# Editing a nanobody against a bacterial HEPN domain protein

The target, a bacterial HEPN domain-containing protein: MDIQKVKNYWLEEAEDDLRVMYHLFESRDYSYALFFGHLTAEKILKALYVVRNKEHAPYSHNLERVAVLSGIELTDDMSSQLEKISRYNIESRYPDDMREFRKLCTEEFTQNEISQIEEIFKWVRSMLI

The starting nanobody (VHH): QVQLVESGGGLVRPGGSLRLSCAASGSTSDIFALGWYRQAPGKQRELVARIVLWKYTQYADSVKGRFTISRDNAKNAVYLQMNSLKPEDTAVYYCNAELLSEPSEDYWGQGTQVTVSS

Predicted structure:
């Protein structure tokens, strides 16, 4: 397995999802913007997993788990942020939950969450060789 | 460590144009985003435009279609072309670099005044 090639695959995928997150925010599709934000965080963490463990990333949507498996020592605050962002995976939501989630996703709320996703991206990216 | 040097501010009539320039030096490979914020008297500093990962541009709604951010790959510089200037664009404009770090640290230029007045 070519570690750098697999890492670059995940990193490029994360960057593509970051771009899509910004486009969806511009279109006022706030809940979908955060869905792609969660994908961004997942994929950048998987890039780190590949570098640190020298194997393919697990099929997991749990950001905390992937971070811990990648050798990150999480503070309580970081753990809470990753758990929150994991919940933006809208594929697992029932219709009532999705309606409530859309109501939560105001422009201001979504901008704040995008800023948190950017902090995670910056943080994990700084750990990649 | 990133250092930012701004230039290009000034006084201009409504409808006029200015071009701001920001040169980044130092550890520029660590930059997540580079761009421009502005602050008018009595207001909070607000995003004007930025380039994320040297690729993806973003603009405030109030400047879309009038301002263009661009980069010079050879010089680690960004430019803000400001067309169709309005009195509401009057502010100090700050170059900002956001770095890949935890917690995120920003570097700021000293600011350049843009004044749009008859």
């Amino acid at each position: 397995m070519d570690i750098q090639k697999v890492k670059n695959y995940w990193l490029e995928e994360a960057e593509d999802d970051l771009r899509v997150m910004y486009h969806l925010f511009e279109s006022r599709d706030y809940s979908y913007a955060l869905f792609f934000g969660h994908l961004t965080a997942e994929k950048i963490l998987k890039a780190l997993y590949v570098v640190r463990n020298k194997e393919h990333a697990p099929y997991s949507h749990n950001l905390e788990r992937v971070a811990v498996l990648s050798g990150i020592e999480l503070t309580d605050d970081m753990s809470s942020q990753l758990e929150k962002i994991s919940r933006y995976n809208i594929e697992s939501r029932y219709p009532d939950d999705m309606r409530e989630f859309r109501k939560l996703c105001t422009e201001e709320f979504t901008q704040n969450e995008i800023s948190q996703i950017e902090e995670i991206f910056k943080w994990v990216r700084s750990m990649l060789i | 460590q990133v250092q930012l040097v701004e230039s290009g501010g000034g006084l201009v009539r409504p409808g006029g144009s200015l071009r701001l320039s920001c040169a980044a030096s130092g550890s520029t490979s660590d930059i997540f985003a580079l761009g421009w914020y502005r602050q008018a008297p009595g207001k909070q500093r607000e995003l004007v435009a930025r380039i994320v990962l040297w690729k993806y541009t973003q603009y405030a709604d109030s400047v879309k279609g009038r301002f263009t951010i661009s980069r010079d790959n050879a010089k680690n510089a960004v430019y803000l072309q400001m067309n169709s200037l309005k009195p509401e664009d009057t502010a100090v404009y700050y170059c900002n670099a956001e770095l890949l770090s935890e917690p995120s640290e920003d570097y700021w230029g000293q600011g350049t005044q843009v004044t749009v007045s008859s």

The site is a mostly helical surface where the target's Leu18, Tyr22 and Phe121 lie among charged residues, including Arg19, Glu26, Glu118, Lys122 and Arg125. The binder meets it mainly through its three binding loops, CDR1 to CDR3. Residues are numbered sequentially along each chain, not by an antibody scheme.

All structures and outcomes here are computed, not measured, and real binding may differ. Each design is compared with the working design, the best so far.

## R50K

What happens when lysine replaces Arg50 in the binder's CDR2?

Result: The design ranks far worse and is dropped. Arg50 forms a salt bridge with target Glu118, whereas the lysine version cannot be placed reliably on the target. Since the charge is unchanged, arginine's longer reach or forked guanidinium group probably matters.

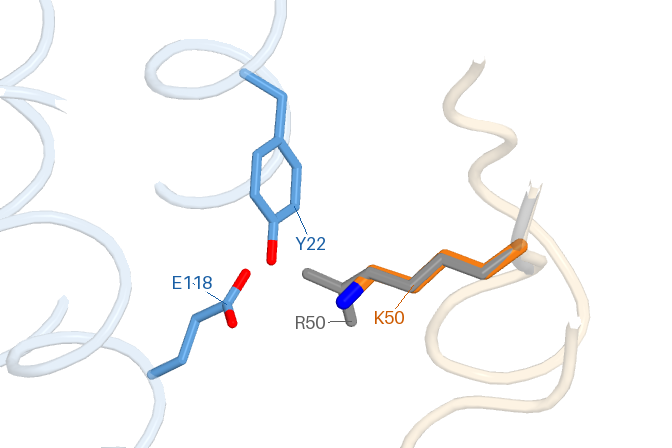
R50K overlaid on the earlier pose, with the old side chain gray, the new one orange, and target Tyr22 and Glu118 blue. Here and below, any dashes link polar atoms that lie close in one sampled model; the text goes by what most predictions agree on, which may be fewer bonds.

## Q58T

How does threonine compare with glutamine at CDR2 position 58?

Result: It ranks worse, so Gln58 stays. Glutamine rests against target Tyr22, which the shorter, branched threonine may not reach. The new complex is too uncertain to confirm this.

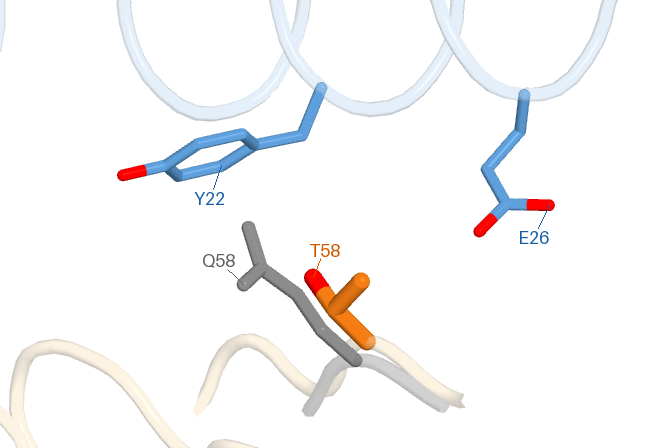
Q58T overlaid on the earlier pose, beside target Tyr22 and Glu26.

## F32L and L100V

What follows from leucine at CDR1 position 32 together with valine at CDR3 position 100?

Result: The pair ranks far worse and is discarded. Binder Phe32 nestles among target Leu18, Glu118, Phe121 and Lys122, while binder Leu100 touches target Lys122 and Arg125. With both made smaller, no dependable binding arrangement emerges. Lost hydrophobic bulk is a plausible cause, but neither edit can be singled out.

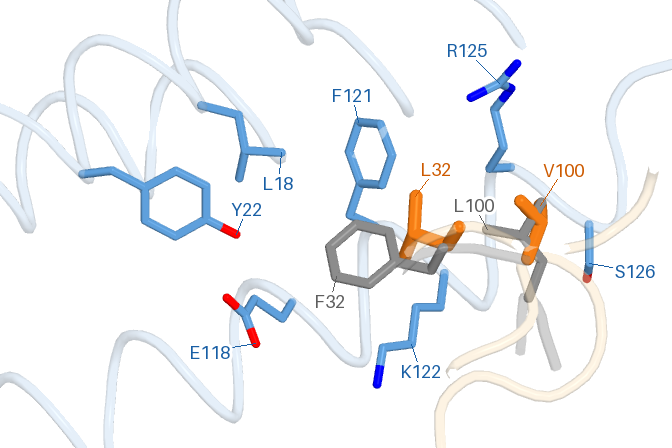
F32L and L100V overlaid on the earlier pose, near target Leu18, Glu118, Phe121, Lys122 and Arg125.

## P103H

Does histidine in place of CDR3's Pro103 change the ranking?

Result: The design ranks worse, and proline remains. Pro103 has no stable contact with the target, so contacts do not explain why the binder's placement becomes uncertain. Proline's ring may help hold the loop in shape.

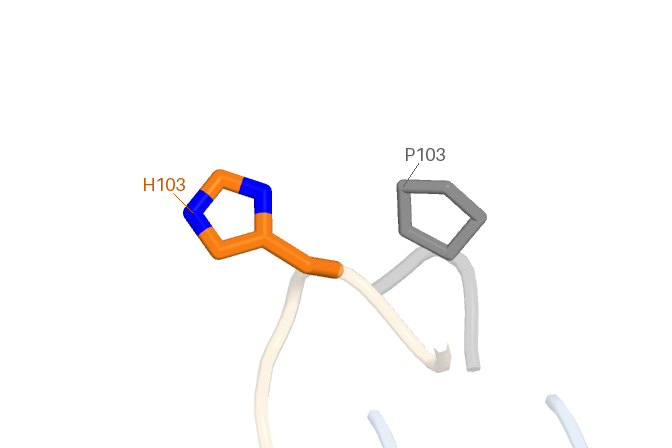
P103H overlaid on the earlier pose, with no target residue close enough to draw.

## K55D and L100Y

How does the binder fare with aspartate at CDR2 position 55 and tyrosine at CDR3 position 100?

Result: It ranks far better and becomes the working design. Lys55 has no consistent partner, but Asp55 lies against target Arg19 and forms a salt bridge with it. Tyr100 keeps leucine's contacts with target Lys122 and Arg125 and also reaches Phe121.

Opposite charges and a broader ring are both plausible gains, though their shares cannot be separated. Elsewhere, binder Leu53 gains contact with target Leu18, and binder Tyr56 takes over from Gln58 against target Tyr22. In CDR3, Pro103 now touches target Lys122, Ser104 loses its hydrogen bond to that lysine, and Glu102 leaves target Trp123.

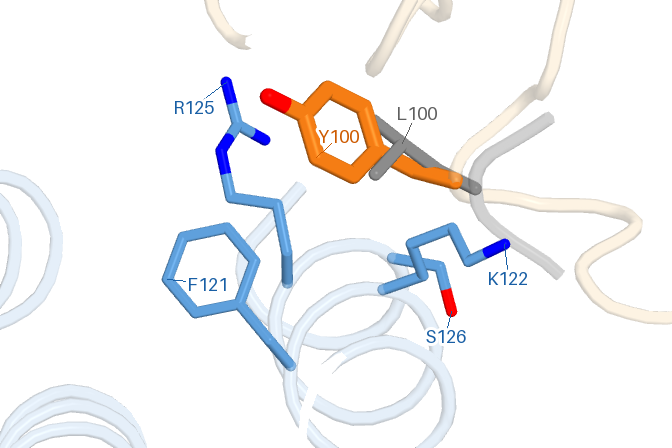
L100Y with target Phe121, Lys122, Arg125 and Ser126.

## R50V

What is the effect of valine at CDR2 position 50?

Result: This design ranks far worse, and Arg50 is retained. Short, uncharged valine cannot reproduce the salt bridge to target Glu118, and the binder has no convincing position. As with lysine, losing arginine's particular fit is the likely cause.

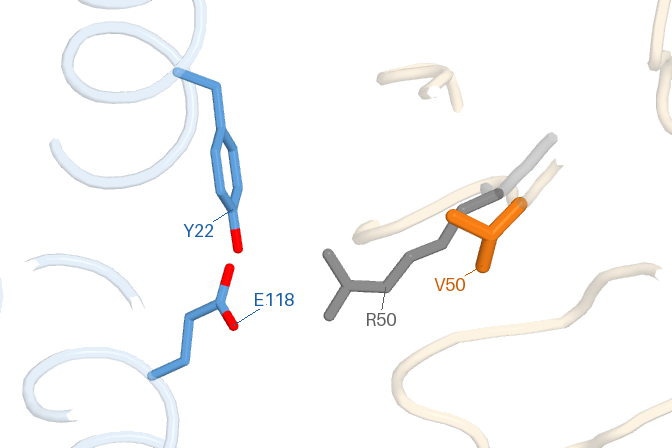
R50V with target Tyr22 and Glu118.

## D55E and Y56H

What if the CDR2 neighbours Asp55 and Tyr56 become glutamate and histidine?

Result: Together they rank worse, and neither is kept. Glu55 preserves the salt bridge to target Arg19 but loses aspartate's close packing there. His56 still touches target Tyr22 and adds a hydrogen bond to Glu26, yet gives up tyrosine's contact with target His23. Binder Leu53 also leaves target Glu15. The lost packing may outweigh the new bond.

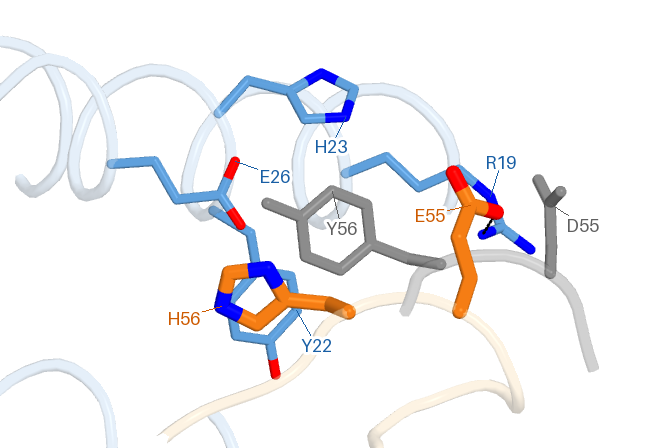
D55E and Y56H with target Arg19, Tyr22, His23 and Glu26.

## S104P

Where does proline at CDR3 position 104 leave the design?

Result: It ranks better, and the edit is carried forward. Serine only grazes target Glu119, while proline sits against it. Binder Glu102 regains target Trp123 as binder Pro103 parts from target Lys122. Consecutive prolines may stiffen the loop in a shape that suits this helix.

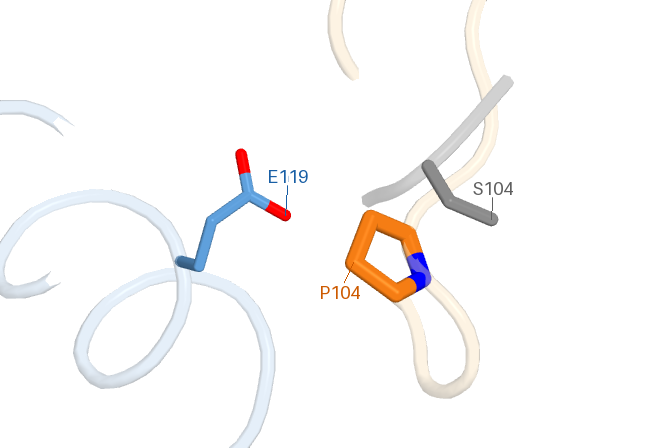
S104P beside target Glu119.

## E102Y

What comes of exchanging CDR3's Glu102 for tyrosine?

Result: The design ranks better, so Tyr102 joins the working design. Glutamate touches target Trp123, and tyrosine covers both Trp123 and Met78. An aromatic ring probably suits these hydrophobic side chains better than a carboxylate does.

Changes farther away may also contribute. Binder Tyr56 gains contact with target Arg19 and hydrogen bonds to target Glu26 and the His23 backbone, while Lys64 in the binder's framework loses its salt bridge to that glutamate.

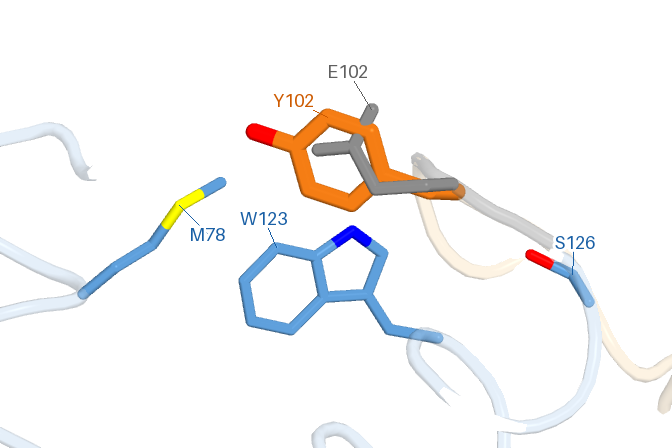
E102Y with target Met78, Trp123 and Ser126.

## D30E

Does lengthening CDR1's Asp30 to glutamate matter?

Result: The ranking is about the same, and the working design keeps Asp30. Aspartate just brushes target Ile129, and glutamate makes no lasting contact. With the charge preserved at the rim of the interface, little seems to be at stake.

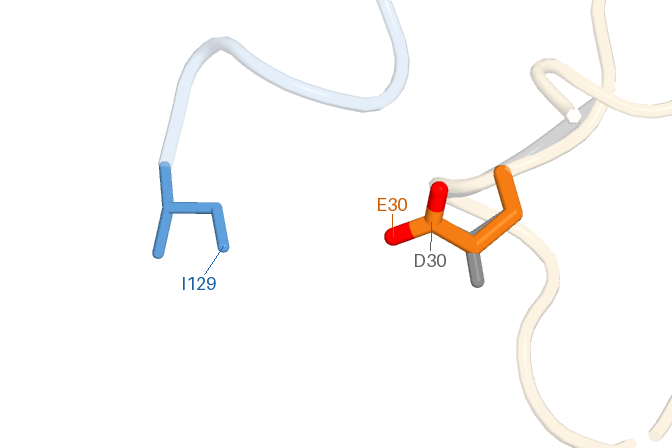
D30E near target Ile129.

## Y100K

How does lysine do in place of CDR3's Tyr100?

Result: Lysine ranks far worse and is set aside. Tyrosine spreads across target Phe121, Lys122, Arg125 and Ser126. Of these, lysine touches only Arg125, bringing positive charges together. The binder shifts, with its Phe32 leaving target Leu18 and Phe121 and its Trp54 moving onto target Leu18, Arg19 and Tyr22. Both repulsion and the loss of the ring probably contribute.

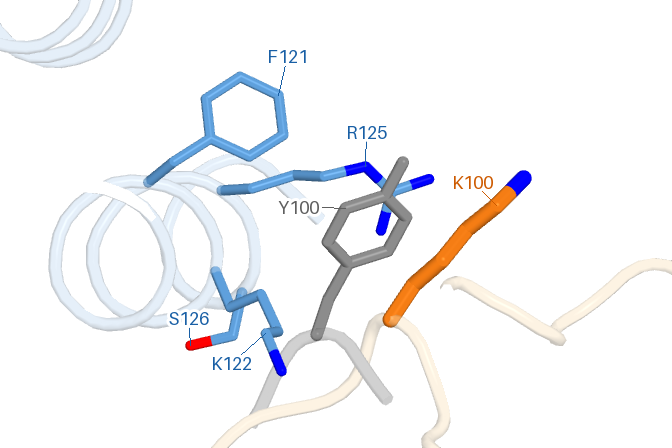
Y100K with target Phe121, Lys122, Arg125 and Ser126.

## D30L and Y100Q

What about leucine at CDR1 position 30 combined with glutamine at CDR3 position 100?

Result: The combination ranks far worse and is not adopted. Leu30 makes fuller contact with target Ile129 than aspartate does, but Gln100 retains only target Arg125 among tyrosine's partners. Binder Leu53 and Tyr56 lose contacts too. Glutamine is neutral, which suggests that losing the ring is costly even without repulsion, although D30L may share the blame.

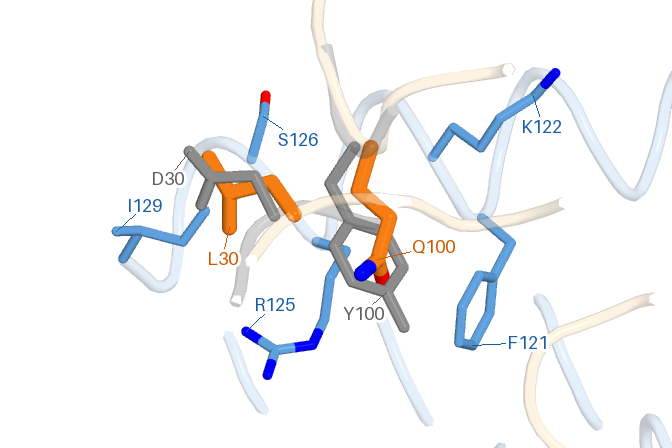
D30L and Y100Q with target Phe121, Lys122, Arg125, Ser126 and Ile129.

## E98L

What happens if CDR3's Glu98 becomes leucine?

Result: The design ranks far worse, so Glu98 stays. Glutamate sits near the like-charged target Glu118 but forms a salt bridge with target Lys122. Leucine removes both charge interactions and merely leans on the lysine, while binder Ser101 loses its backbone hydrogen bond to that same residue. The bridge appears to be worth more than relief from the nearby repulsion.

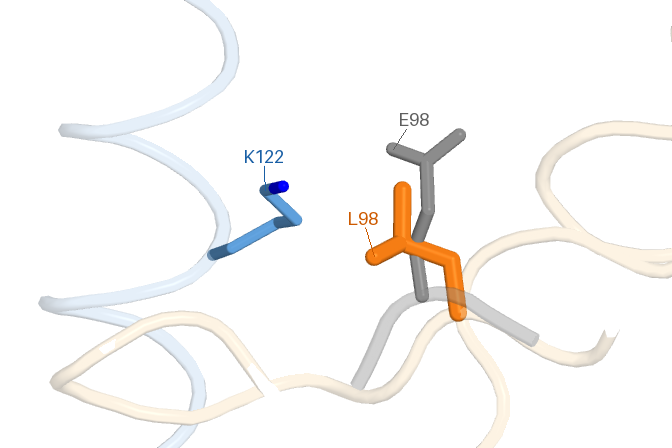
E98L beside target Lys122.

## R50Y

How does an aromatic tyrosine compare with Arg50 in CDR2?

Result: It ranks far worse, leaving the working design unchanged. Tyrosine is large and can hydrogen-bond, but it offers target Glu118 no positive charge, and the modelled complex is unreliable. Taken with lysine and valine, this suggests that the position needs arginine's charge and shape together.

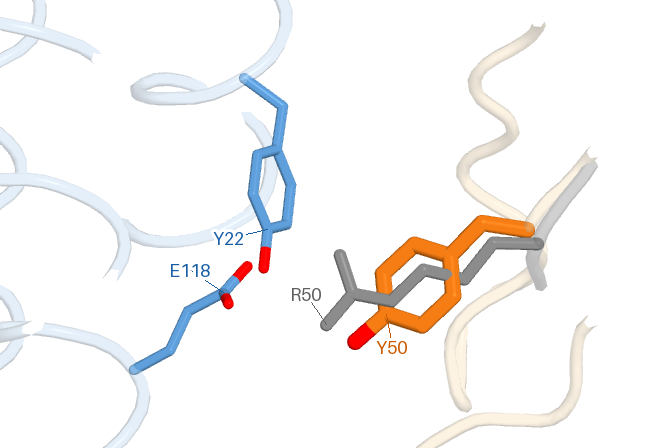
R50Y overlaid on the earlier pose, with target Tyr22 and Glu118.

## Y100I and P104I

What does isoleucine at both CDR3 positions 100 and 104 do?

Result: This pair ranks far worse and is dropped. Ile100 holds on to target Lys122, Arg125 and Ser126 but misses Phe121. Ile104 keeps proline's contact with target Glu119 and adds Lys122. Binder Ser101 and Tyr56 lose their hydrogen bonds to the target backbone. The missing aromatic contact, a looser loop or both could be responsible.

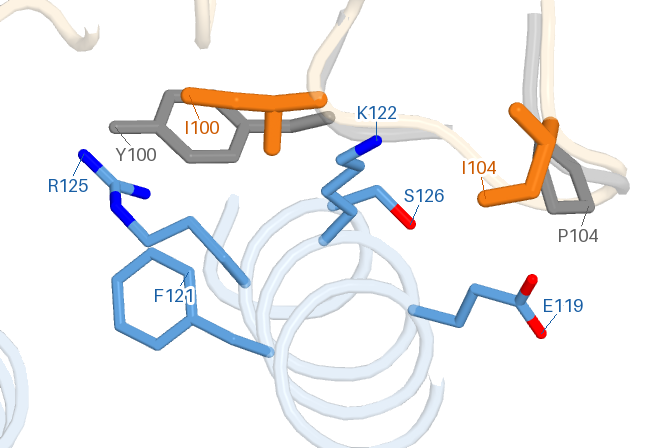
Y100I and P104I with target Glu119, Phe121, Lys122, Arg125 and Ser126.

## F32I

How does the design rank with isoleucine replacing CDR1's Phe32?

Result: It ranks far worse, and Phe32 is kept. The phenyl ring fits among target Leu18, Glu118, Phe121 and Lys122, whereas the isoleucine version finds no trustworthy placement. Hydrophobicity alone seems insufficient without the large, flat ring, a reading that also fits the design containing F32L.

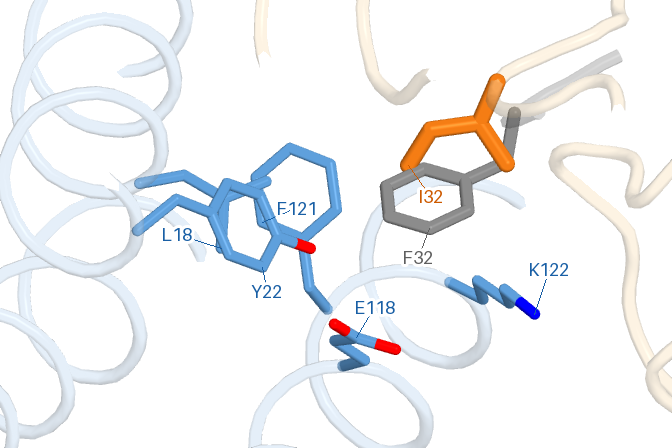
F32I overlaid on the earlier pose, with target Leu18, Tyr22, Glu118, Phe121 and Lys122.

## What this target wants from a binder

The best design overall carries K55D, L100Y, E102Y and S104P. It ranks far better than the start, and its interface is predicted with confidence.

Its sequence: QVQLVESGGGLVRPGGSLRLSCAASGSTSDIFALGWYRQAPGKQRELVARIVLWDYTQYADSVKGRFTISRDNAKNAVYLQMNSLKPEDTAVYYCNAELYSYPPEDYWGQGTQVTVSS

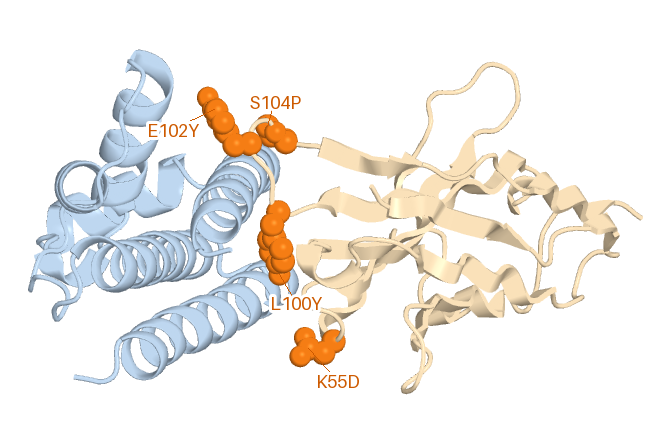
The whole final complex, with the target pale blue, the binder pale orange and the side chains that differ from the start as orange spheres.

The predictions favor aromatic rings on the target's hydrophobic patches. Binder Phe32 and Tyr100 meet target Phe121 and Lys122, binder Tyr102 covers target Met78 and Trp123, and binder Tyr56 lies along target Arg19, Tyr22 and His23. The binder's Val52 and Leu53 add nonpolar packing, though neither is tested by an edit.

They also favor matched charges: binder Arg50 with target Glu118, binder Glu98 with target Lys122, and binder Asp55 with target Arg19. The case for Asp55, like that for Tyr56, rests only on paired edits. In CDR3, prolines at 103 and 104 are preferred, perhaps because they steady the loop whose Ser101 bonds to the target backbone.

The changes to avoid, according to the predictions, are trading those rings for smaller or nonaromatic side chains, placing a positive charge at binder position 100 beside target Arg125, and giving up Arg50 or Glu98, even for an exchange as conservative as arginine to lysine.